A glutamate on a helix of 2-phosphoglycerate kinase from Candidatus Kaiserbacteria stands out in this binding site: the starting nanobody hydrogen-bonds to both its side chain and its backbone. Around it lies a mix of charged and hydrophobic residues. All structures and binding changes described here are computational predictions, not experimental observations.

Target sequence: MYPNVQKYNKMWSQGKIDRPLVVLIGGYAGTGKSTLAKQLLDQFPFTNILQTAVLRAILRMFISREKNPFLYVHTYDLPIIDVGERTVSLYDRYRAQVEPIAMSINKIVEFAGTEKQQRIIEGAHVLPEFLHIEPSVIPVEIYLKVSDVDLHKRTIAGPTHNRTLSTRQFKTARAIHDQIIKDAKSMGKEVYEIDEAYSKAMRYIDISLERYFDLEIHLADFFGALADVYRIDTSEARGA

Starting nanobody: EVQLVESGGGLVQAGGSLRLSCVASGITISDHYMAWYRQPPGNERDWVATIFTSGAKYADSVKGRFTVSRDNAKNTLYLQMNSLEPEDTATYYCWDFRGAIWGQGTLVTVSS

This is the structural model for those sequences.
Amino acid sequence: MYPNVQKYNKMWSQGKIDRPLVVLIGGYAGTGKSTLAKQLLDQFPFTNILQTAVLRAILRMFISREKNPFLYVHTYDLPIIDVGERTVSLYDRYRAQVEPIAMSINKIVEFAGTEKQQRIIEGAHVLPEFLHIEPSVIPVEIYLKVSDVDLHKRTIAGPTHNRTLSTRQFKTARAIHDQIIKDAKSMGKEVYEIDEAYSKAMRYIDISLERYFDLEIHLADFFGALADVYRIDTSEARGA
Amino acid sequence: EVQLVESGGGLVQAGGSLRLSCVASGITISDHYMAWYRQPPGNERDWVATIFTSGAKYADSVKGRFTVSRDNAKNTLYLQMNSLEPEDTATYYCWDFRGAIWGQGTLVTVSS
């Protein structure tokens, strides 16, 4: 069903390929990111799932509330932050929360390439405008949405949290959700609904691996042709 | 106090070039991400480019024509715009994510 995934996994297990697959799953809370990530763990030798909320928690050890107050609230409370006389939009506030998290994401992906580790990273802080992915990995970006507002109200609360957002908090959540998806689409990224995510993600990963294999074949053919030219030159010298 | 001052805008014919500057004060630009955005007349603000600690990323509409850079000694972000098209007409803003602040903008008008 996914022949390039099967080929990649076989080659990886045999040590024949050392460019790690890195899957980045964006989209707002309640869009099914954690579910998709867990499903992908069954298909690939990822060591763990990195949730970007963990990065936000860690960064507060190094960046004070005075320097970046946006790191110190959940995204649905960004409007509460006192910015004084500055005119900033909701999404400007979100970008300010995301920036140091995105710097960390980019370094973690770079490290995955250096350490030859497949990784899966998921969170609302995965934004395409902030990702700067080195060629040492095979990157796959997937963004999840929930178009049905009533469904999103249920899924954002989560089955285990018993959390109810106020009307303002949910309005904030929908605004951020919609802008993430608008930006992802405008940058040509894959955007899927919660109920179709696994099958489309697996297909997109398979296609991404196919593109990687096609590139490797073309490079091997090019260098093979160069080697044949030199061998031909060397063989002619010997033939004397 | 954090301030961003954009300059270098003006009127230019299609095919021409401009270099925009964003001078920052109250912050040091060298260690994190900054961006350029633009607002065409009567439209919403659009992302143009982000500069990372090394490297940059560009919107498809400007890729290959625009280059973002910074001069750490002058604490200045630049946008080099080549092969300008009438669709590039906009007020251009630099953005500092830490301060969540926009500059006043600099108008670029590209005539046919």
């Amino acid at each position: 069903m996914y022949p390039n995934v099967q080929k990649y996994n076989k080659m990886w297990s045999q040590g024949k390929i050392d460019r790690p697959l890195v899957v980045l799953i964006g989209g707002y809370a309640g869009t099914g990111k954690s579910t998709l990530a867990k499903q992908l763990l069954d298909q690939f030798p990822f060591t763990n799932i990195l949730q970007t909320a963990v990065l936000r928690a860690i960064l507060r050890m190094f960046i004070s509330r005075e320097k970046n107050p946006f790191l110190y609230v959940h995204t649905y409370d960004l409007p509460i932050i006192d910015v004084g006389e500055r005119t900033v939009s909701l999404y400007d506030r979100y970008r300010a929360q995301v920036e140091p998290i995105a710097m960390s994401i980019n370094k973690i992906v770079e490290f995955a390439g250096t350490e030859k580790q497949q990784r899966i990273i998921e969170g609302a802080h995965v934004l395409p405008e902030f990702l700067h992915i080195e060629p040492s990995v095979i990157p796959v970006e997937i963004y999840l949405k929930v178009s049905d507002v009533d469904l999103h109200k249920r899924t954002i609360a989560g089955p285990t949290h018993n959390r109810t957002l106020s009307t303002r908090q949910f309005k904030t959540a929908r605004a951020i959700h919609d802008q993430i998806i608008k930006d992802a689409k405008s940058m040509g990224k894959e955007v899927y609904e919660i109920d179709e995510a696994y099958s489309k993600a697996m297909r997109y990963i398979d296609i991404s691996l196919e593109r990687y294999f096609d590139l490797e074949i073309h490079l091997a053919d090019f260098f093979g042709a160069l080697a044949d030219v030199y061998r031909i030159d060397t063989s002619e010298a010997r033939g004397a | 106090e954090v301030q961003l001052v954009e300059s270098g805008g003006g009127l230019v014919q299609a095919g021409g070039s401009l270099r925009l500057s964003c001078v920052a004060s109250g912050i040091t630009i060298s260690d994190h991400y900054m961006a350029w955005y633009r607002q065409p007349p009567g439209n919403e603000r659009d992302w143009v480019a982000t500069i990372f600690t090394s490297g940059a990323k560009y919107a498809d509409s400007v890729k290959g024509r625009f280059t973002v850079s910074r001069d750490n000694a002058k604490n200045t972000l630049y946008l080099q715009m080549n092969s300008l098209e009438p669709e590039d007409t906009a007020t251009y803003y630099c953005w500092d994510f830490r301060g969540a602040i926009w500059g006043q903008g600099t108008l670029v008008t590209v005539s046919s």

Residues are numbered sequentially along each chain, not by an antibody scheme. That glutamate is target E129, contacted by binder Y37, W47 and T50. Of the nanobody's three binding loops, CDR1 lies against target E99 and M103, CDR2 follows P128 through H132, and CDR3 reaches R86, D92, R95 and E99. Each mutant is made from, and compared with, the incumbent, the best design so far.

## Mutant 1: positions 54 and 56

Problem: What happens in CDR2 with S to D at position 54 and A to S at position 56?

Solution: Predicted binding is weaker, so the starting design stays. The backbone of binder S54 hydrogen-bonds to target H132, which A56 only grazes. The mutant cannot be placed reliably, leaving the cause open.

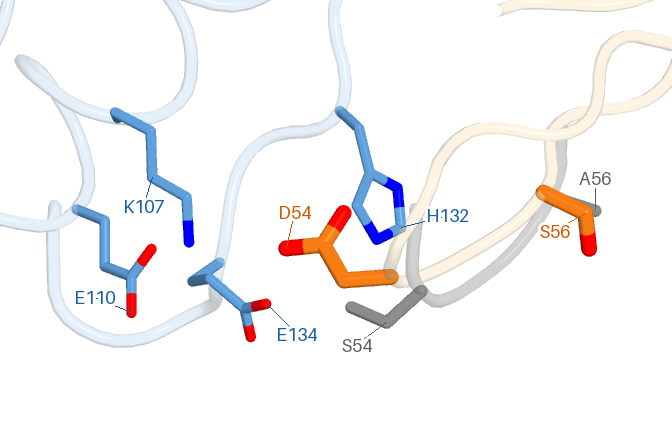
S to D at position 54 and A to S at position 56, overlaid on the earlier pose, with old side chains gray, new ones orange, and target K107, E110, H132 and E134 blue. Here and below, any dashes link polar atoms that lie close in one sampled model; the text goes by what most predictions agree on, which may be fewer bonds.

## Mutant 2: positions 97 and 99

Problem: How does CDR3 take F to Y at position 97 and G to S at position 99?

Solution: Predicted affinity rises sharply, and this becomes the incumbent. Binder Y97 keeps the old ring's packing against target R95, E99 and F130 and adds a hydrogen bond to E129. Binder S99 retains glycine's backbone bond to target R86. The tyrosine hydroxyl, a natural partner for a carboxylate, is a plausible cause, though the two mutations are not separated.

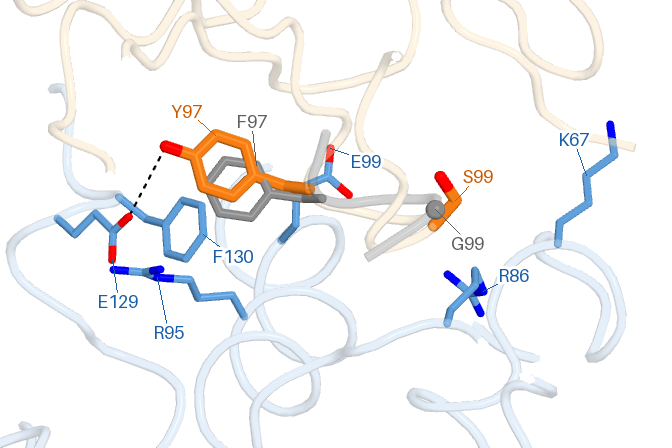
F to Y at position 97 and G to S at position 99, with target R86, R95, E99, E129 and F130.

## Mutant 3: positions 54 and 97

Problem: What follows from S to I at position 54 and Y to P at position 97?

Solution: Predicted affinity falls steeply, and no dependable pose emerges. Proline has neither the aromatic ring that lies against target R95, E99 and F130 nor the hydroxyl that reaches E129. Isoleucine may also disturb the backbone bond to target H132.

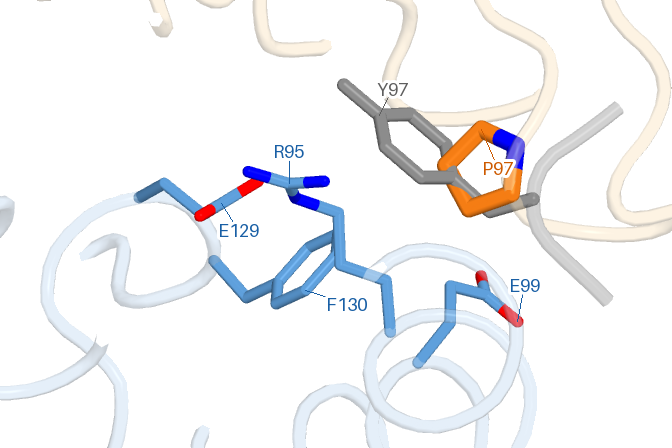
Y to P at position 97, with target R95, E99, E129 and F130.

## Mutant 4: positions 52 and 98

Problem: What about F to H at position 52 in CDR2, with R to Q at position 98 in CDR3?

Solution: Predicted binding is much weaker. In the incumbent, F52 rests against target F130 and H132, and binder R98 forms a salt bridge with target E99. The mutant's placement is uncertain, but a more polar ring and a lost charge could both contribute.

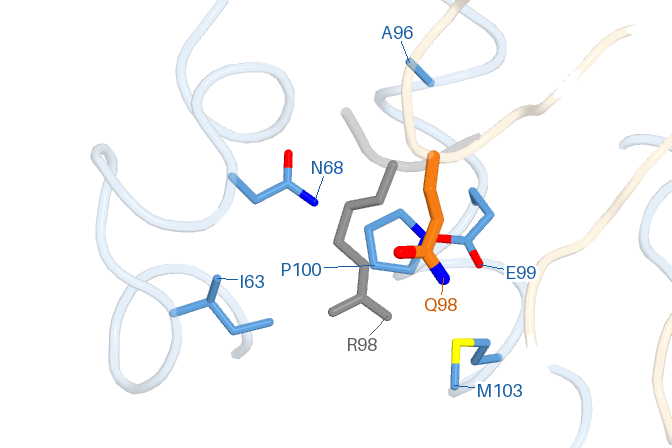
R to Q at position 98, with target N68, A96 and E99.

## Mutant 5: positions 53 and 100

Problem: What comes of T to S at position 53 in CDR2 and A to G at position 100 in CDR3?

Solution: The pair is expected to reduce affinity. Each mutation removes a methyl group. Position 53 loses its faint touch on target M103. Binder A100 contacts target F70 and makes a backbone bond to R86, whereas glycine merely brushes V88, suggesting a less well anchored loop.

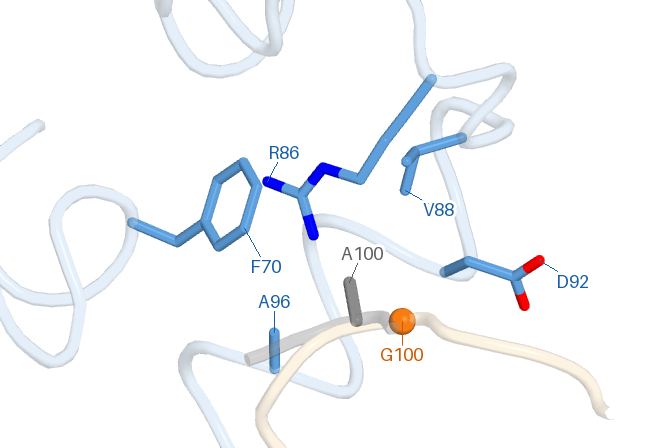
A to G at position 100, with target F70, R86 and V88.

## Mutant 6: positions 99 and 101

Problem: How do S to Q at position 99 and I to E at position 101, both in CDR3, fare?

Solution: Predicted affinity falls a long way. Binder E101 still lies against target R86, but positions 99 and 100 both lose their backbone bonds to it. Binder R98 also loses packing with target E99. New contact between binder Y37 and target R95 apparently cannot compensate.

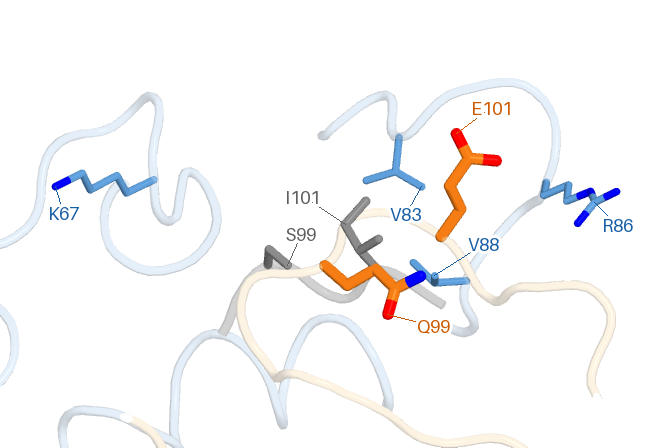
S to Q at position 99 and I to E at position 101, with target K67, V83, R86 and V88.

## Mutant 7: positions 57 and 97

Problem: What is the effect of K to L at position 57 in CDR2 and Y to N at position 97?

Solution: Predicted binding is weaker, and the nanobody sits differently. Binder K57 hydrogen-bonds to the backbone of target P128 and L131; leucine cannot, and lies against V83, E85 and V88 instead. Binder N97 trades the tyrosine's contacts for bonds to target N68, E99 and the A96 backbone. Either original residue may help set the pose.

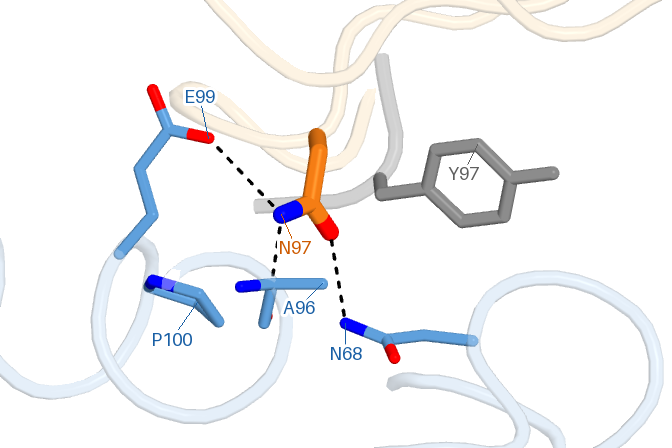
Y to N at position 97, with the old binder overlaid on the new pose beside target N68, A96, E99 and P100.

## Mutant 8: positions 53 and 98

Problem: Where do T to M at position 53 and R to W at position 98 lead?

Solution: They are expected to reduce affinity greatly. Tryptophan cannot replace the arginine's salt bridge to target E99, and methionine adds bulk near target M103. Without a trustworthy pose, both explanations remain tentative.

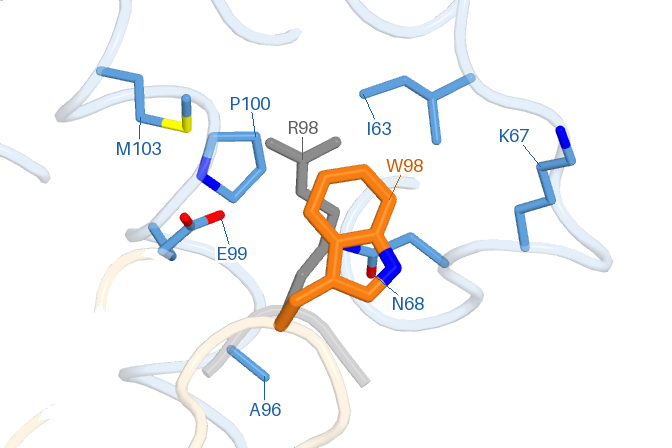
R to W at position 98, with target N68, E99 and M103.

## Mutant 9: positions 58 and 99

Problem: What happens with Y to A at position 58 in CDR2 and S to A at position 99?

Solution: Predicted binding is stronger, and both mutations carry forward. Position 58 has no lasting target contact before or after, and binder A99 keeps the backbone bond to target R86. Binder Y37 gains packing with target R95, while binder A100 loses its bond to R86. This exchange does not clearly explain the gain.

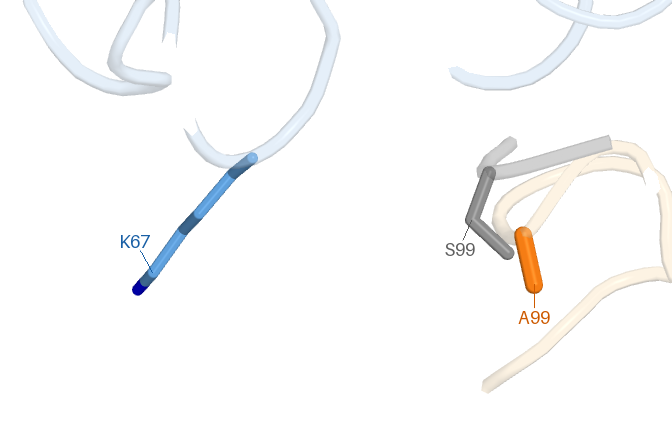
S to A at position 99, with target K67.

## Mutant 10: positions 33 and 50

Problem: How about Y to F at position 33 in CDR1 and T to P at position 50 in CDR2?

Solution: Predicted binding is far weaker, with no reliable placement. Binder Y33 hydrogen-bonds to target N106, and binder T50 to the backbone of target E129. Both hydroxyls disappear, and proline may also distort the nanobody's backbone.

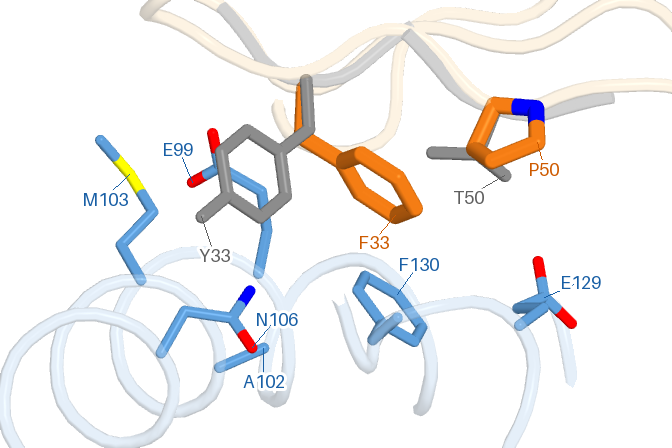
Y to F at position 33 and T to P at position 50, overlaid on the earlier pose, with target E99, N106, E129 and F130.

## Mutant 11: positions 54 and 95

Problem: What results from S to D at position 54 together with W to K at position 95 in CDR3?

Solution: The pair is expected to enhance affinity, giving a new incumbent. Where binder W95 leans on target V88 and D92, lysine forms a salt bridge with D92. That pairing may outweigh the apparent costs: binder D54 loses the backbone bond to target H132 and sits near the like-charged E110, and binder A100 leaves target F70. D54 also appears in mutant 1, so lysine is the likelier contributor.

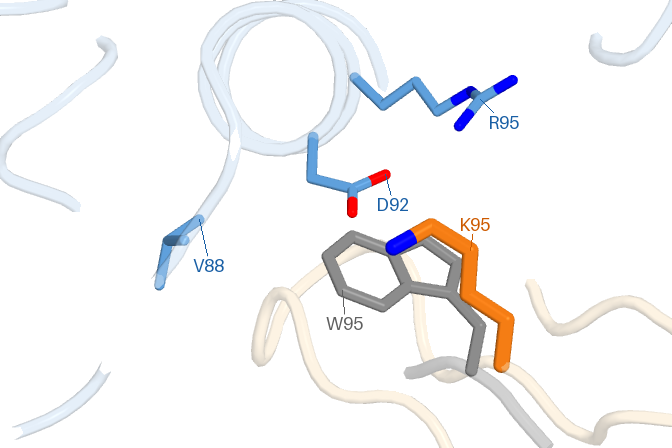
W to K at position 95, with target V88, D92 and R95.

## Mutant 12: positions 95 and 97

Problem: What do K to W at position 95 and Y to F at position 97 do?

Solution: Predicted affinity falls sharply. Both rings make packing contacts, but the salt bridge to target D92 and the hydrogen bond to E129 vanish. Binder R98 also loses packing with target E99, and binder A99 its bond to target R86. Packing alone seems a poor match for these acidic residues.

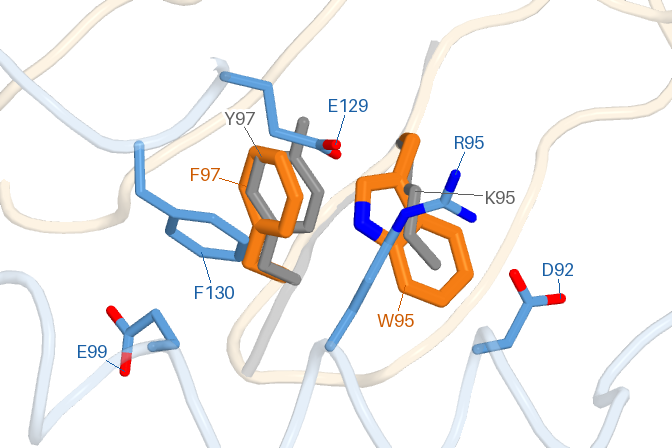
K to W at position 95 and Y to F at position 97, with target D92, R95, E99, E129 and F130.

## Mutant 13: positions 95 and 99

Problem: What if K to W at position 95 comes with A to G at position 99?

Solution: Predicted binding is much weaker. Tryptophan again replaces the salt bridge to target D92 with packing, and binder G99 loses the bond to target R86, although binder A100 regains target F70. Glycine makes that bond in the starting design, so its effect seems to depend on context.

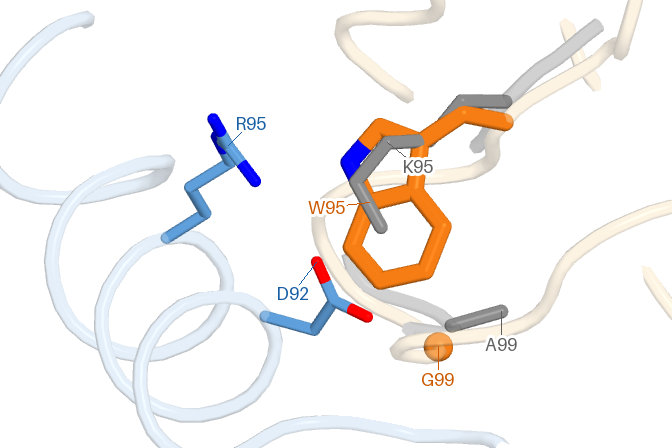
K to W at position 95 and A to G at position 99, with target D92 and R95.

## Mutant 14: positions 33 and 56

Problem: How do Y to I at position 33 and A to T at position 56 turn out?

Solution: Predicted affinity falls. Binder I33 keeps the contacts with target E99, M103 and F130 but loses A102 and the hydrogen bond to N106. Position 56 still only skims target H132, so the missing tyrosine is the more likely cause.

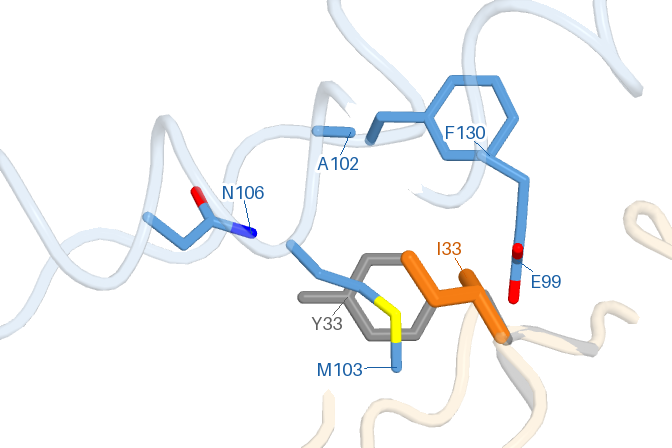
Y to I at position 33, with target E99, A102, M103, N106 and F130.

## Mutant 15: positions 52 and 100

Problem: What changes with F to Y at position 52 and A to S at position 100?

Solution: The mutations are expected to reduce affinity. Binder Y52 keeps the ring's packing and adds bonds to the backbone of target E129 and L131. However, binder S100 now rests on target V88, and positions 99 and 100 both release target R86. Those losses may exceed the gain.

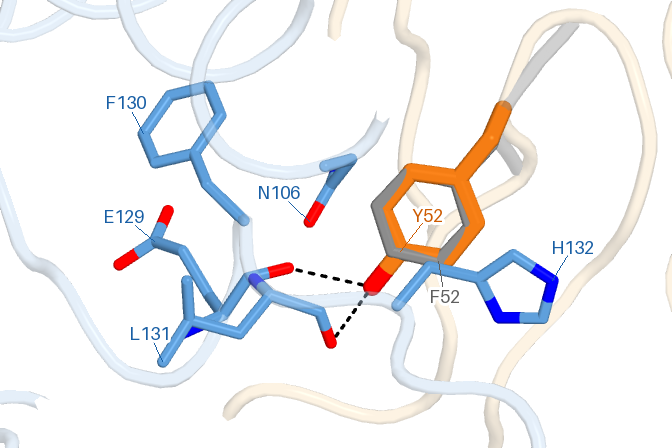
F to Y at position 52, with target E129, F130, L131 and H132.

## Mutant 16: positions 95 and 98

Problem: How does CDR3 respond to K to N at position 95 and R to S at position 98?

Solution: Predicted affinity falls steeply. Binder N95 makes no stable contact and S98 only glancing ones. Losing the salt bridges to target D92 and E99 probably outweighs the new packing of binder A100 against target F70 and D92.

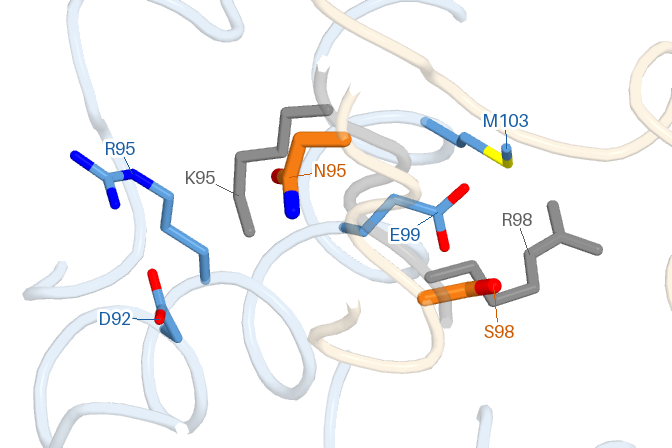
K to N at position 95 and R to S at position 98, with target D92, R95, E99 and M103.

## What the predictions favor

The best design is mutant 11, with far stronger predicted binding than the start and a confidently modelled interface. Its new residues are D54, A58, K95, Y97 and A99.

Final nanobody: EVQLVESGGGLVQAGGSLRLSCVASGITISDHYMAWYRQPPGNERDWVATIFTDGAKAADSVKGRFTVSRDNAKNTLYLQMNSLEPEDTATYYCKDYRAAIWGQGTLVTVSS

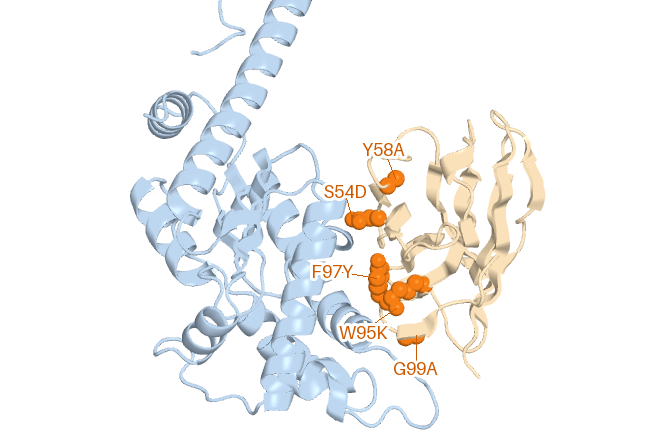
The final complex, with the target pale blue, the binder pale orange and side chains that differ from the start as orange spheres.

Because the mutations come in pairs, preferences at single positions are inferences. The predictions favor a CDR3 that complements the target's acids: positive side chains at binder positions 95 and 98 for target D92 and E99, and tyrosine at 97 to pack against target R95 and F130 while bonding to E129. Alanines at binder positions 99 and 100 suit the backbone bonds to target R86.

Elsewhere, the favored binder keeps Y33 against target M103 and N106, a phenyl ring at 52 against target F130 through H132, and the donors T50 and K57 on the target's backbone. Its framework residues Y37, E44, W47 and W102 add contacts with target R95, K182, M187 and D92, respectively. Binder D54 and A58 show no clear benefit of their own.

The predictions argue against proline at binder positions 50 or 97, neutral residues at 95 or 98, replacing the tyrosines at 33 or 97, and changes that cost CDR3 its backbone hold on target R86.